# Reshaping a nanobody against excinuclease ABC subunit C

The target is bacterial excinuclease ABC subunit C, a DNA repair protein, and the sequence used here may cover just one domain.

Target sequence: MYFVYILQSKKDKGFYVGSTENVKQRLSEHNSGKAKYSNSKRPYVLKWFCAFPTKQQALRFEKYLKQGSGFAFSRKHLL

Starting nanobody: QVQLVESGGGLVQAGGSLRLSCAASGFTSFVWRMEWYRQAPGKEREGVASIDSNGHGTRYADSVKGRFTISRDNAKNTVYLQMNSLKPEDTAVYYCNVQGFDEGGYFRPYWGQGTQVTVSA

Here is the predicted structure of the unmutated complex.
């Protein structure tokens, strides 16, 4: 199973969108400072995630959420 | 790394015009929203104009409606503010604010350093 997830920073209220095979482990990495691009905005709260059967499906959805229509969808329905 | 470069400020007489530009870099191919704010001496920063990602959703402060026009060029990730019929009360530092995803997948608003606009009577 492959996951797409959205985190919100408690520090500046920004959103991080990513994909992973293990959401619990990845959230811990973000909050422990092991994630390069997210370290300065810790701590994070998990706002949403979804499972996909394949890595390709998860990567396509992650890309979609980082585009205009996908981000609008996430703000309206997922956040 | 995200960078915002503002330009086009300066000194102008009342009734004159200026065009501000803000070039954004370091975002992915998508930039959500671009806005202009201003802060006059001794006052709080206030919103002036905003434009959404498709260029159709524009909003203006009442004090600038009919005089200022916001536009964007998505190919250059640049937002413009055309300021006409300028008044001394438009004197302020103008800031661009750009919201989007950086290369690391993080979405937040980013601020420019500001450009001074001075309107003499």

Residues are numbered sequentially along each chain, not by an antibody scheme. All the structures and binding effects described here come from computation, not measurement.

The site has two neighboring parts. Along the target's strand from Gly14 to Val17, the nanobody's CDR3 loop makes backbone hydrogen bonds, from Gly105 to Val17 and from Phe107 to Phe15. Between those loop residues, Tyr106 lies among the target's Asp12, Tyr16, Lys41 and Tyr44. The second part is the target's largely helical stretch from Lys66 to Ala72, which meets Phe30 and Trp32 of CDR1 and Phe101 of CDR3.

Each candidate is made from the working design, the best so far, and compared with it. Replacements are always in the nanobody.

## Candidate 1: Ala105 and Gly106

With alanine in place of Gly105 and glycine in place of Tyr106, predicted binding is far weaker. The model cannot place the nanobody with confidence. Glycine strips away the ring that lay against the target's strand, while alanine adds a methyl beside the backbone bond to the target's Val17. Losing the ring seems the likelier cause, but the pair does not separate the two.

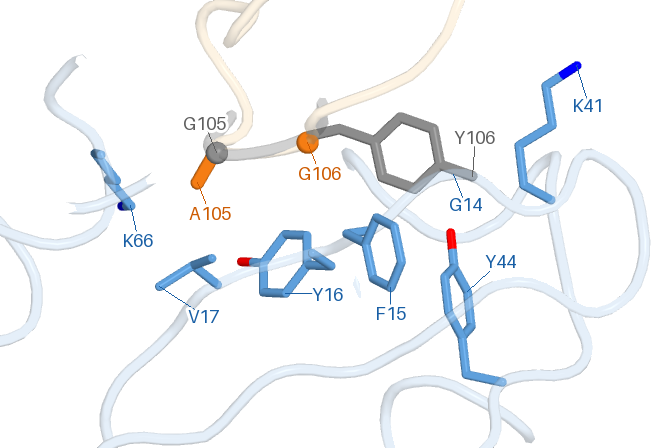
Ala105 and Gly106 near the target's Phe15, Tyr16, Val17 and Tyr44, with old side chains gray, new ones orange and target residues blue. Throughout, dashed lines are the polar contacts of just the one model drawn; some don't hold up in repeat predictions, and the text doesn't count them.

## Candidate 2: Met105

Methionine in place of Gly105 brings a large predicted loss, and no reliable pose emerges. The backbone here comes close enough to hydrogen-bond with the target's Val17, so there may be too little room for a long side chain.

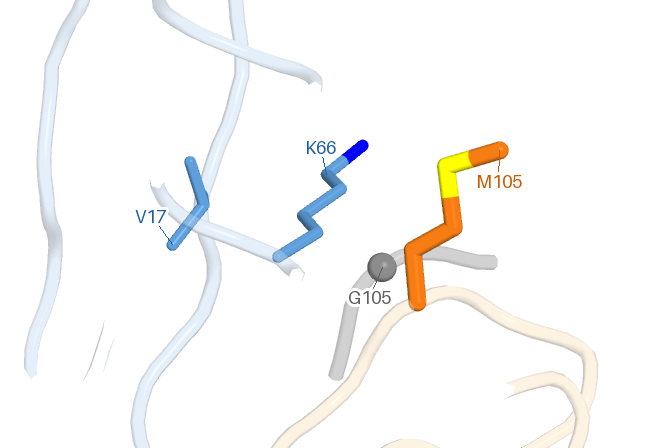
Methionine in place of Gly105, with the target's Val17 and Lys66.

## Candidate 3: Asp30

Aspartate in place of Phe30 comes out ahead in the prediction. The phenylalanine rested against the target's Gln67 and Gly68. Aspartate instead bonds backbone to backbone with Gly68 and makes a further hydrogen bond to that residue's main chain. Glycine leaves its backbone accessible, which probably suits a short polar partner better than a ring.

Elsewhere, the nanobody's Ser29 gains a hydrogen bond to the backbone of the target's Lys66, its Ser53 meets the target's Gly68, and its Tyr106 reaches the target's Ser9. Asp30 enters the working design.

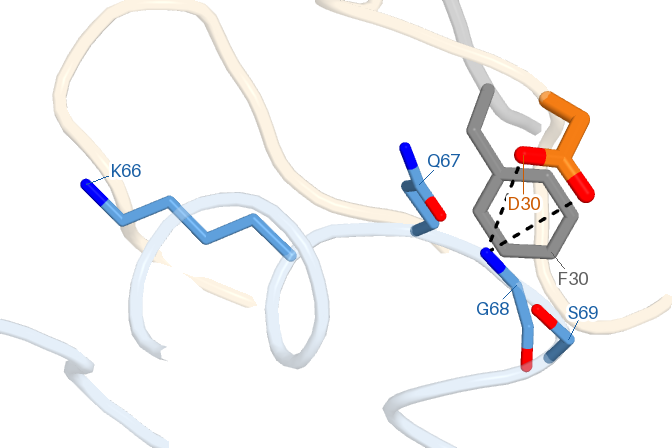
Aspartate in place of Phe30, beside the target's Lys66, Gln67, Gly68 and Ser69.

## Candidate 4: Asp108

Predicted affinity falls with aspartate in place of Arg108 in CDR3. Arginine sat near the target's Lys41, positive beside positive. Aspartate turns that into a salt bridge, and the nanobody's Gly104 gains a hydrogen bond to the target's Tyr16. However, the new negative charge lies near the target's Asp12, so the reversal may simply trade one repulsion for another. Arg108 stays.

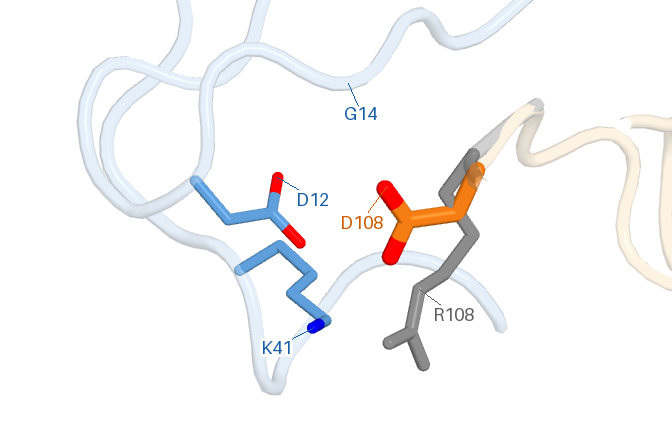
Aspartate in place of Arg108, with the target's Asp12 and Lys41.

## Candidate 5: Gly53 and Leu104

Given glycine in place of Ser53 and leucine in place of Gly104, the nanobody is less likely to bind, by the model. Gly104 only grazed the target's Tyr16 and Tyr37, whereas leucine settles against Tyr37. In CDR2, though, position 53 loses its contact with the target's Gly68, and the nanobody's Trp32 leaves the target's Phe71. Those losses may outweigh the new packing, though neither replacement is tested alone.

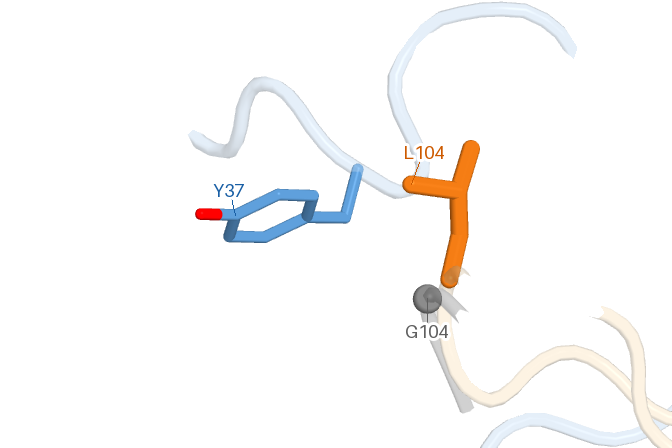
Leucine in place of Gly104, beside the target's Tyr37.

## Candidate 6: Val107

Valine in place of Phe107 falls far behind in the prediction, and the model finds no convincing complex. Phe107 lay against the target's Phe15 and Phe71 while bonding to the backbone of Phe15. Valine is also hydrophobic, but is probably too short to span both rings.

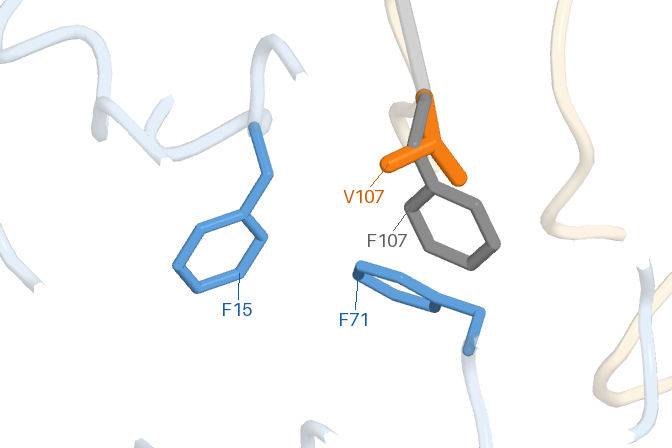
Valine in place of Phe107, with the target's Phe15 and Phe71.

## Candidate 7: Phe106

With phenylalanine in place of Tyr106, predicted affinity drops sharply and the nanobody's placement becomes uncertain. Only a hydroxyl is removed. That group presumably supplies the hydrogen bond to the target's Asp12, so the ring alone appears insufficient here.

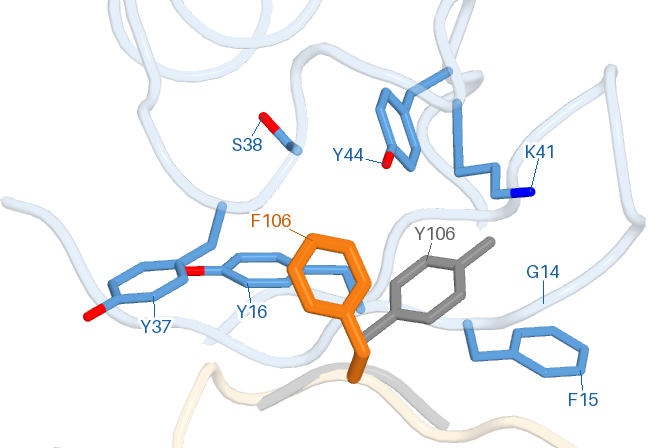
Phenylalanine in place of Tyr106, among the target's Phe15, Tyr16, Lys41 and Tyr44.

## Candidate 8: Arg106 and Met107

Arginine in place of Tyr106 and methionine in place of Phe107 together give a predicted loss. Methionine keeps the backbone bond to the target's Phe15 and still reaches both Phe15 and Phe71, which suggests that length helps at 107. Arginine hydrogen-bonds to the target's Ser40, but gives up the bond to Asp12 and most of tyrosine's packing, and puts a positive charge beside the target's Lys41.

CDR1 and Gly104 also pick up contacts, and Arg108 is no longer close to the target's Lys41. The contacts do not clearly explain why this pair costs less than Phe106 alone.

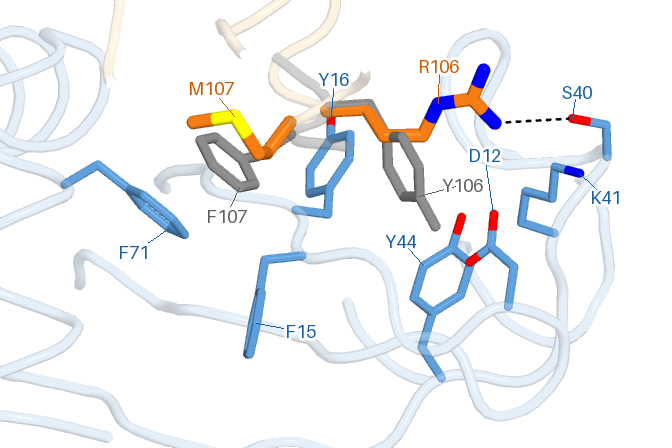
Arg106 and Met107, with the target's Phe15, Ser40, Lys41 and Phe71.

## Candidate 9: Glu30

Glutamate in place of Asp30 makes predicted binding weaker. The charge is unchanged and the backbone bond to the target's Gly68 survives, but the other hydrogen bond moves to the backbone of the target's Ser69. The extra methylene may carry the carboxylate past its best position.

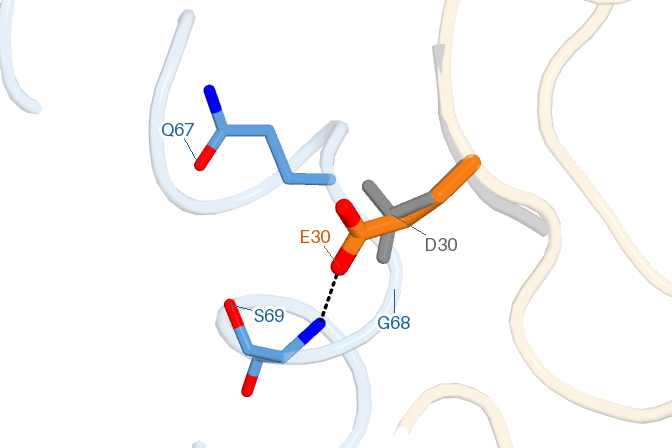
Glutamate in place of Asp30, beside the target's Gln67, Gly68 and Ser69.

## Candidate 10: Leu53 and Pro108

A large predicted loss follows leucine in place of Ser53 and proline in place of Arg108. The model settles on no dependable pose. Leucine could crowd the target's Gly68, where serine fitted. Proline removes the like charge near the target's Lys41, but restricts the backbone right after Phe107. Either could be responsible.

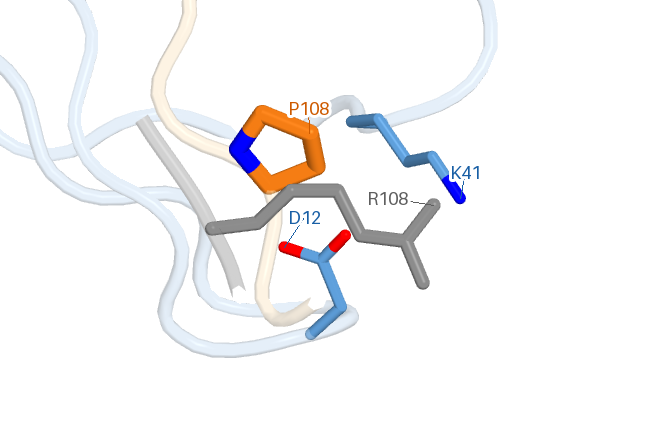
Proline in place of Arg108, with the target's Asp12 and Lys41.

## Candidate 11: Phe30 and Ser52

Phenylalanine in place of Asp30, with serine in place of Asp52, leaves the nanobody much less likely to bind, by the model. The restored ring touches the target's Gly68 without aspartate's hydrogen bonds, and the nanobody's Ser53 loses its contact there. This agrees with candidate 3. Position 52 has no consistent target contact before or after, though an indirect effect on CDR2 is possible.

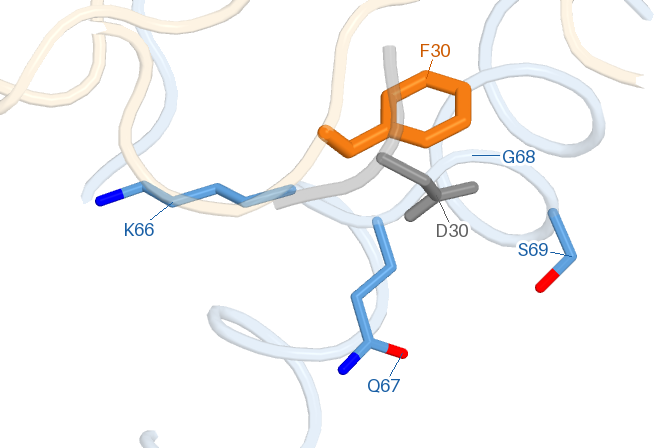
Phenylalanine in place of Asp30, near the target's Lys66, Gln67, Gly68 and Ser69.

## Candidate 12: Gln101

Predicted affinity falls steeply with glutamine in place of Phe101, and no trustworthy pose remains. The ring lay against the target's Val17, Leu65, Lys66 and Phe71, linking strand and helix. A polar amide is probably a poor match for this mostly hydrophobic patch.

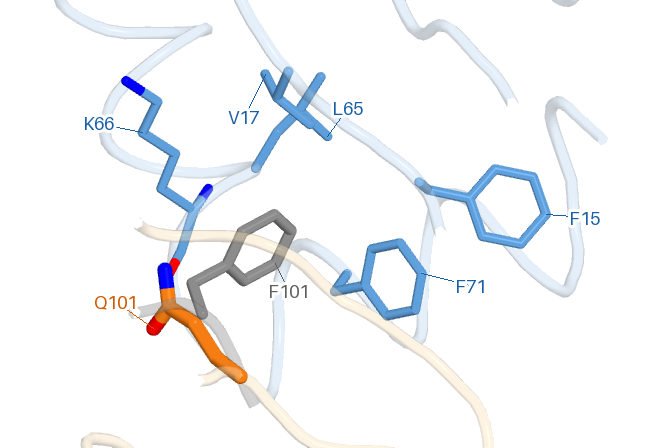
Glutamine in place of Phe101, among the target's Val17, Leu65, Lys66 and Phe71.

## Candidate 13: Trp106

Tryptophan in place of Tyr106 comes out far behind in the prediction. The larger ring still lies along the target's Gly14 to Tyr16 and Tyr44, and reaches Ser38, but loses Ser9, Lys41 and the hydrogen bond to Asp12. The nanobody's Arg108 gains a salt bridge with that aspartate, yet Asp30 loses its bonds to the target's Gly68 and Trp32 leaves the target's Phe71. The bulkier ring may shift the whole nanobody.

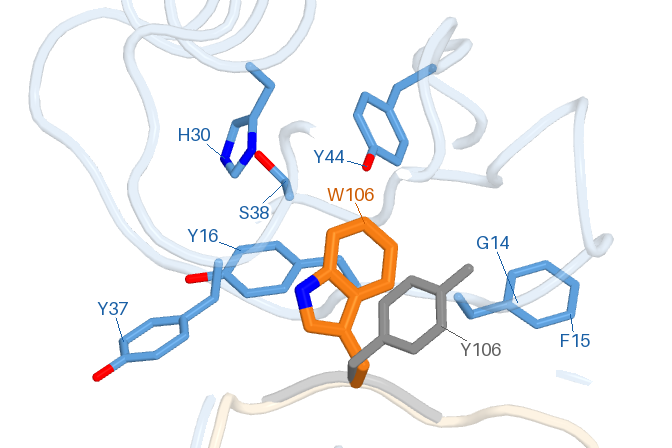
Tryptophan in place of Tyr106, with the target's Phe15, Tyr16, Ser38 and Tyr44.

## Candidate 14: Leu106

With leucine in place of Tyr106, predicted binding is much weaker. Of tyrosine's partners on the target, only Tyr16 remains, and the nanobody's Phe101 loses touch with the target's Leu65. Leucine seems to lack both the reach and the polar tip this position needs.

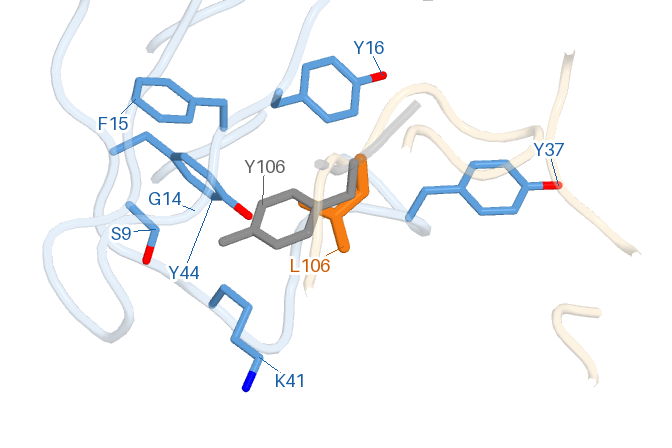
Leucine in place of Tyr106, near the target's Phe15, Tyr16, Lys41 and Tyr44.

## Candidate 15: Tyr104 and Ser105

Predicted affinity rises with tyrosine in place of Gly104 and serine in place of Gly105. Tyrosine rests against the target's Tyr37, which glycine scarcely reached. Serine keeps the backbone bond to the target's Val17, fits against Tyr16 and Lys66, and hydrogen-bonds to Lys66. A small polar side chain apparently finds room where methionine may not.

The nanobody's Ser29 also meets the target's Gln67, while Phe101 loses contact with the target's Leu65. The gain belongs to the pair, and both replacements join Asp30 in the working design.

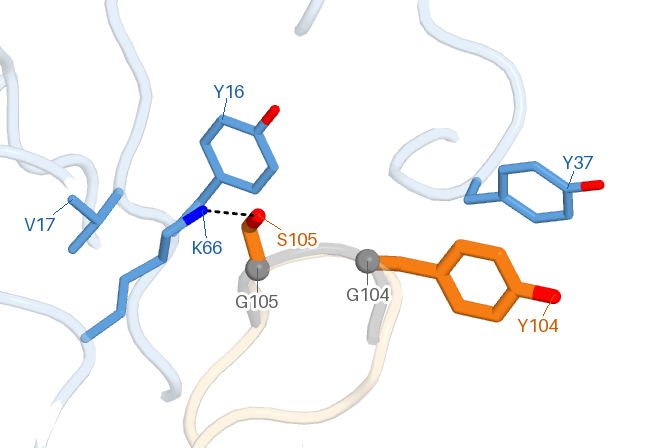
Tyr104 and Ser105, with the target's Tyr16, Val17, Tyr37 and Lys66.

## Candidate 16: Tyr30 and Gln101

Combining tyrosine in place of Asp30 with glutamine in place of Phe101 produces a large predicted loss. The model is unsure where the nanobody sits. The pair removes the aspartate that bonded to the target's Gly68 and the ring that covered its Val17 and Phe71. Gln101 alone did similar damage earlier, so little can be concluded about Tyr30.

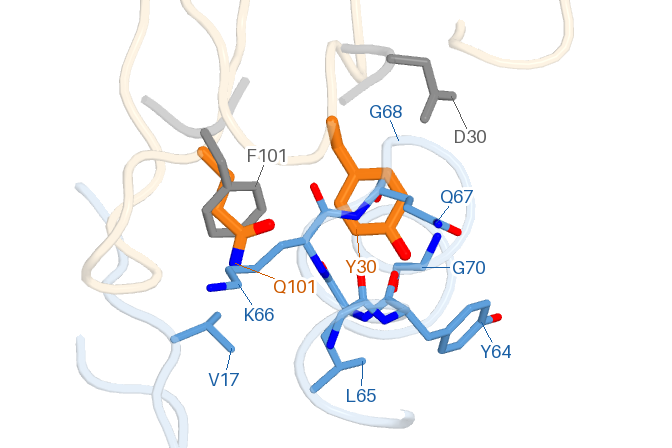
Tyr30 and Gln101 laid onto the earlier design's pose, with the target's Val17, Lys66, Gln67 and Gly68.

## Candidate 17: Tyr29

Tyrosine in place of Ser29 leaves predicted binding about the same. Serine touched the target's Gln67, and tyrosine extends to Lys63 and Lys66 as well. Meanwhile, the nanobody's Ser105 stops packing against the target's Lys66, so the changes may cancel. Wider contact need not mean a better design, and Ser29 stays.

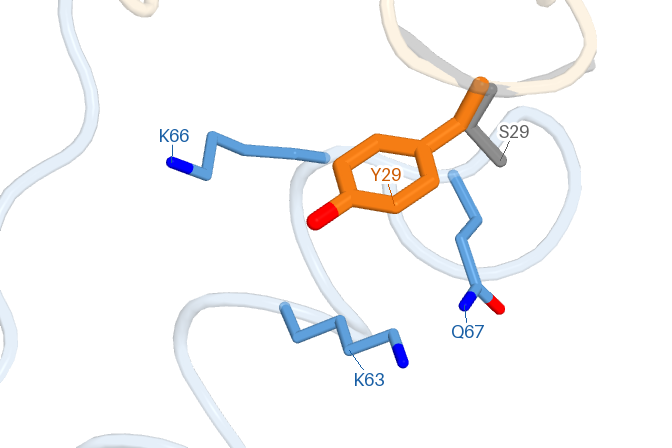
Tyrosine in place of Ser29, beside the target's Lys63, Lys66 and Gln67.

## Candidate 18: Gly30 and Val101

By the model, glycine in place of Asp30 and valine in place of Phe101 make the nanobody far less likely to bind. No pose is well supported. Glycine has no side chain to offer the target's Gly68, and valine probably cannot cover the patch from the target's Val17 to Phe71. Their separate effects are unknown.

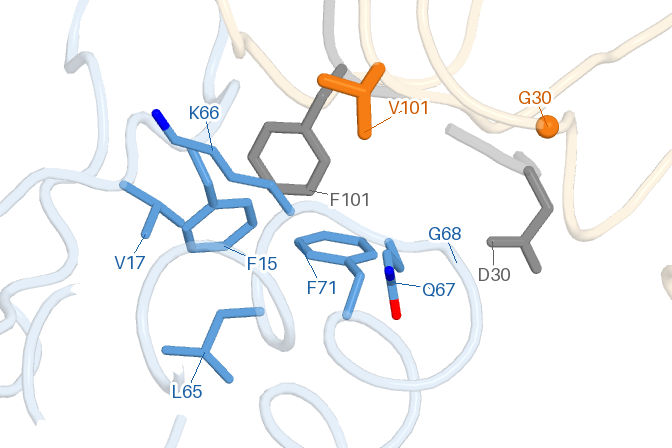
Gly30 and Val101, with the target's Val17, Lys66, Gly68 and Phe71.

## Candidate 19: Trp106

Tryptophan in place of Tyr106, now alongside Tyr104 and Ser105, again brings a large predicted loss. The ring lies much as before, without tyrosine's hydrogen bonds to the target's Asp12 and Gly14 backbone. In CDR1, Asp30 loses its bonds to the target's Gly68, and Ser29 leaves the target's Gln67. The repeated disturbance suggests that the fit at 106 helps position the other loop.

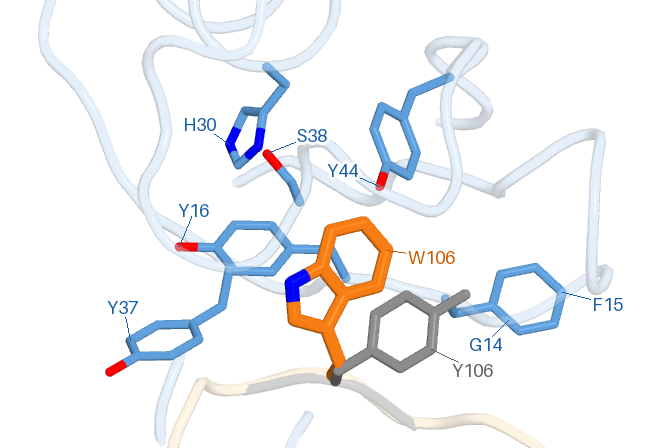
Tryptophan in place of Tyr106, among the target's Gly14, Phe15, Tyr16, Ser38 and Tyr44.

## The resulting design

The best design overall is candidate 15, carrying aspartate in place of Phe30, tyrosine in place of Gly104 and serine in place of Gly105. Its predicted binding is far stronger than the starting nanobody's, although the modelled interface is only moderately confident.

Final nanobody: QVQLVESGGGLVQAGGSLRLSCAASGFTSDVWRMEWYRQAPGKEREGVASIDSNGHGTRYADSVKGRFTISRDNAKNTVYLQMNSLKPEDTAVYYCNVQGFDEYSYFRPYWGQGTQVTVSA

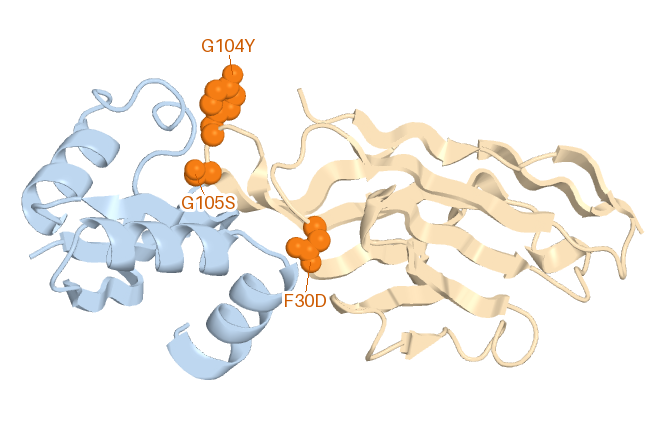
The whole final complex, with the target pale blue, the nanobody pale orange and side chains that differ from the start as orange spheres.

## What this target wants from a binder

The predictions favor a CDR3 that pairs with the target's backbone at Phe15 and Val17 and covers the surrounding surface with aromatic rings. Position 106 wants tyrosine, with its broad packing and hydrogen bond to the target's Asp12; every variant that replaces it falls behind. Phenylalanine suits 101 and 107, on the hydrophobic patch formed by the target's Phe15, Val17 and Phe71. Tyrosine at 104 and serine at 105 are favored as a pair, reaching the target's Tyr37 and Lys66.

Around the target's Gly68, the predictions favor a short, hydrogen-bonding aspartate at 30 over glutamate or phenylalanine. Trp32 and Ser53 also pack there, though neither is tested alone, and position 29 accepts serine or tyrosine.

The changes to avoid, on these predictions, are a long side chain at 105, a polar amide at 101, a short branched residue at 107, and charge reversal at 108, where the target presents both Asp12 and Lys41.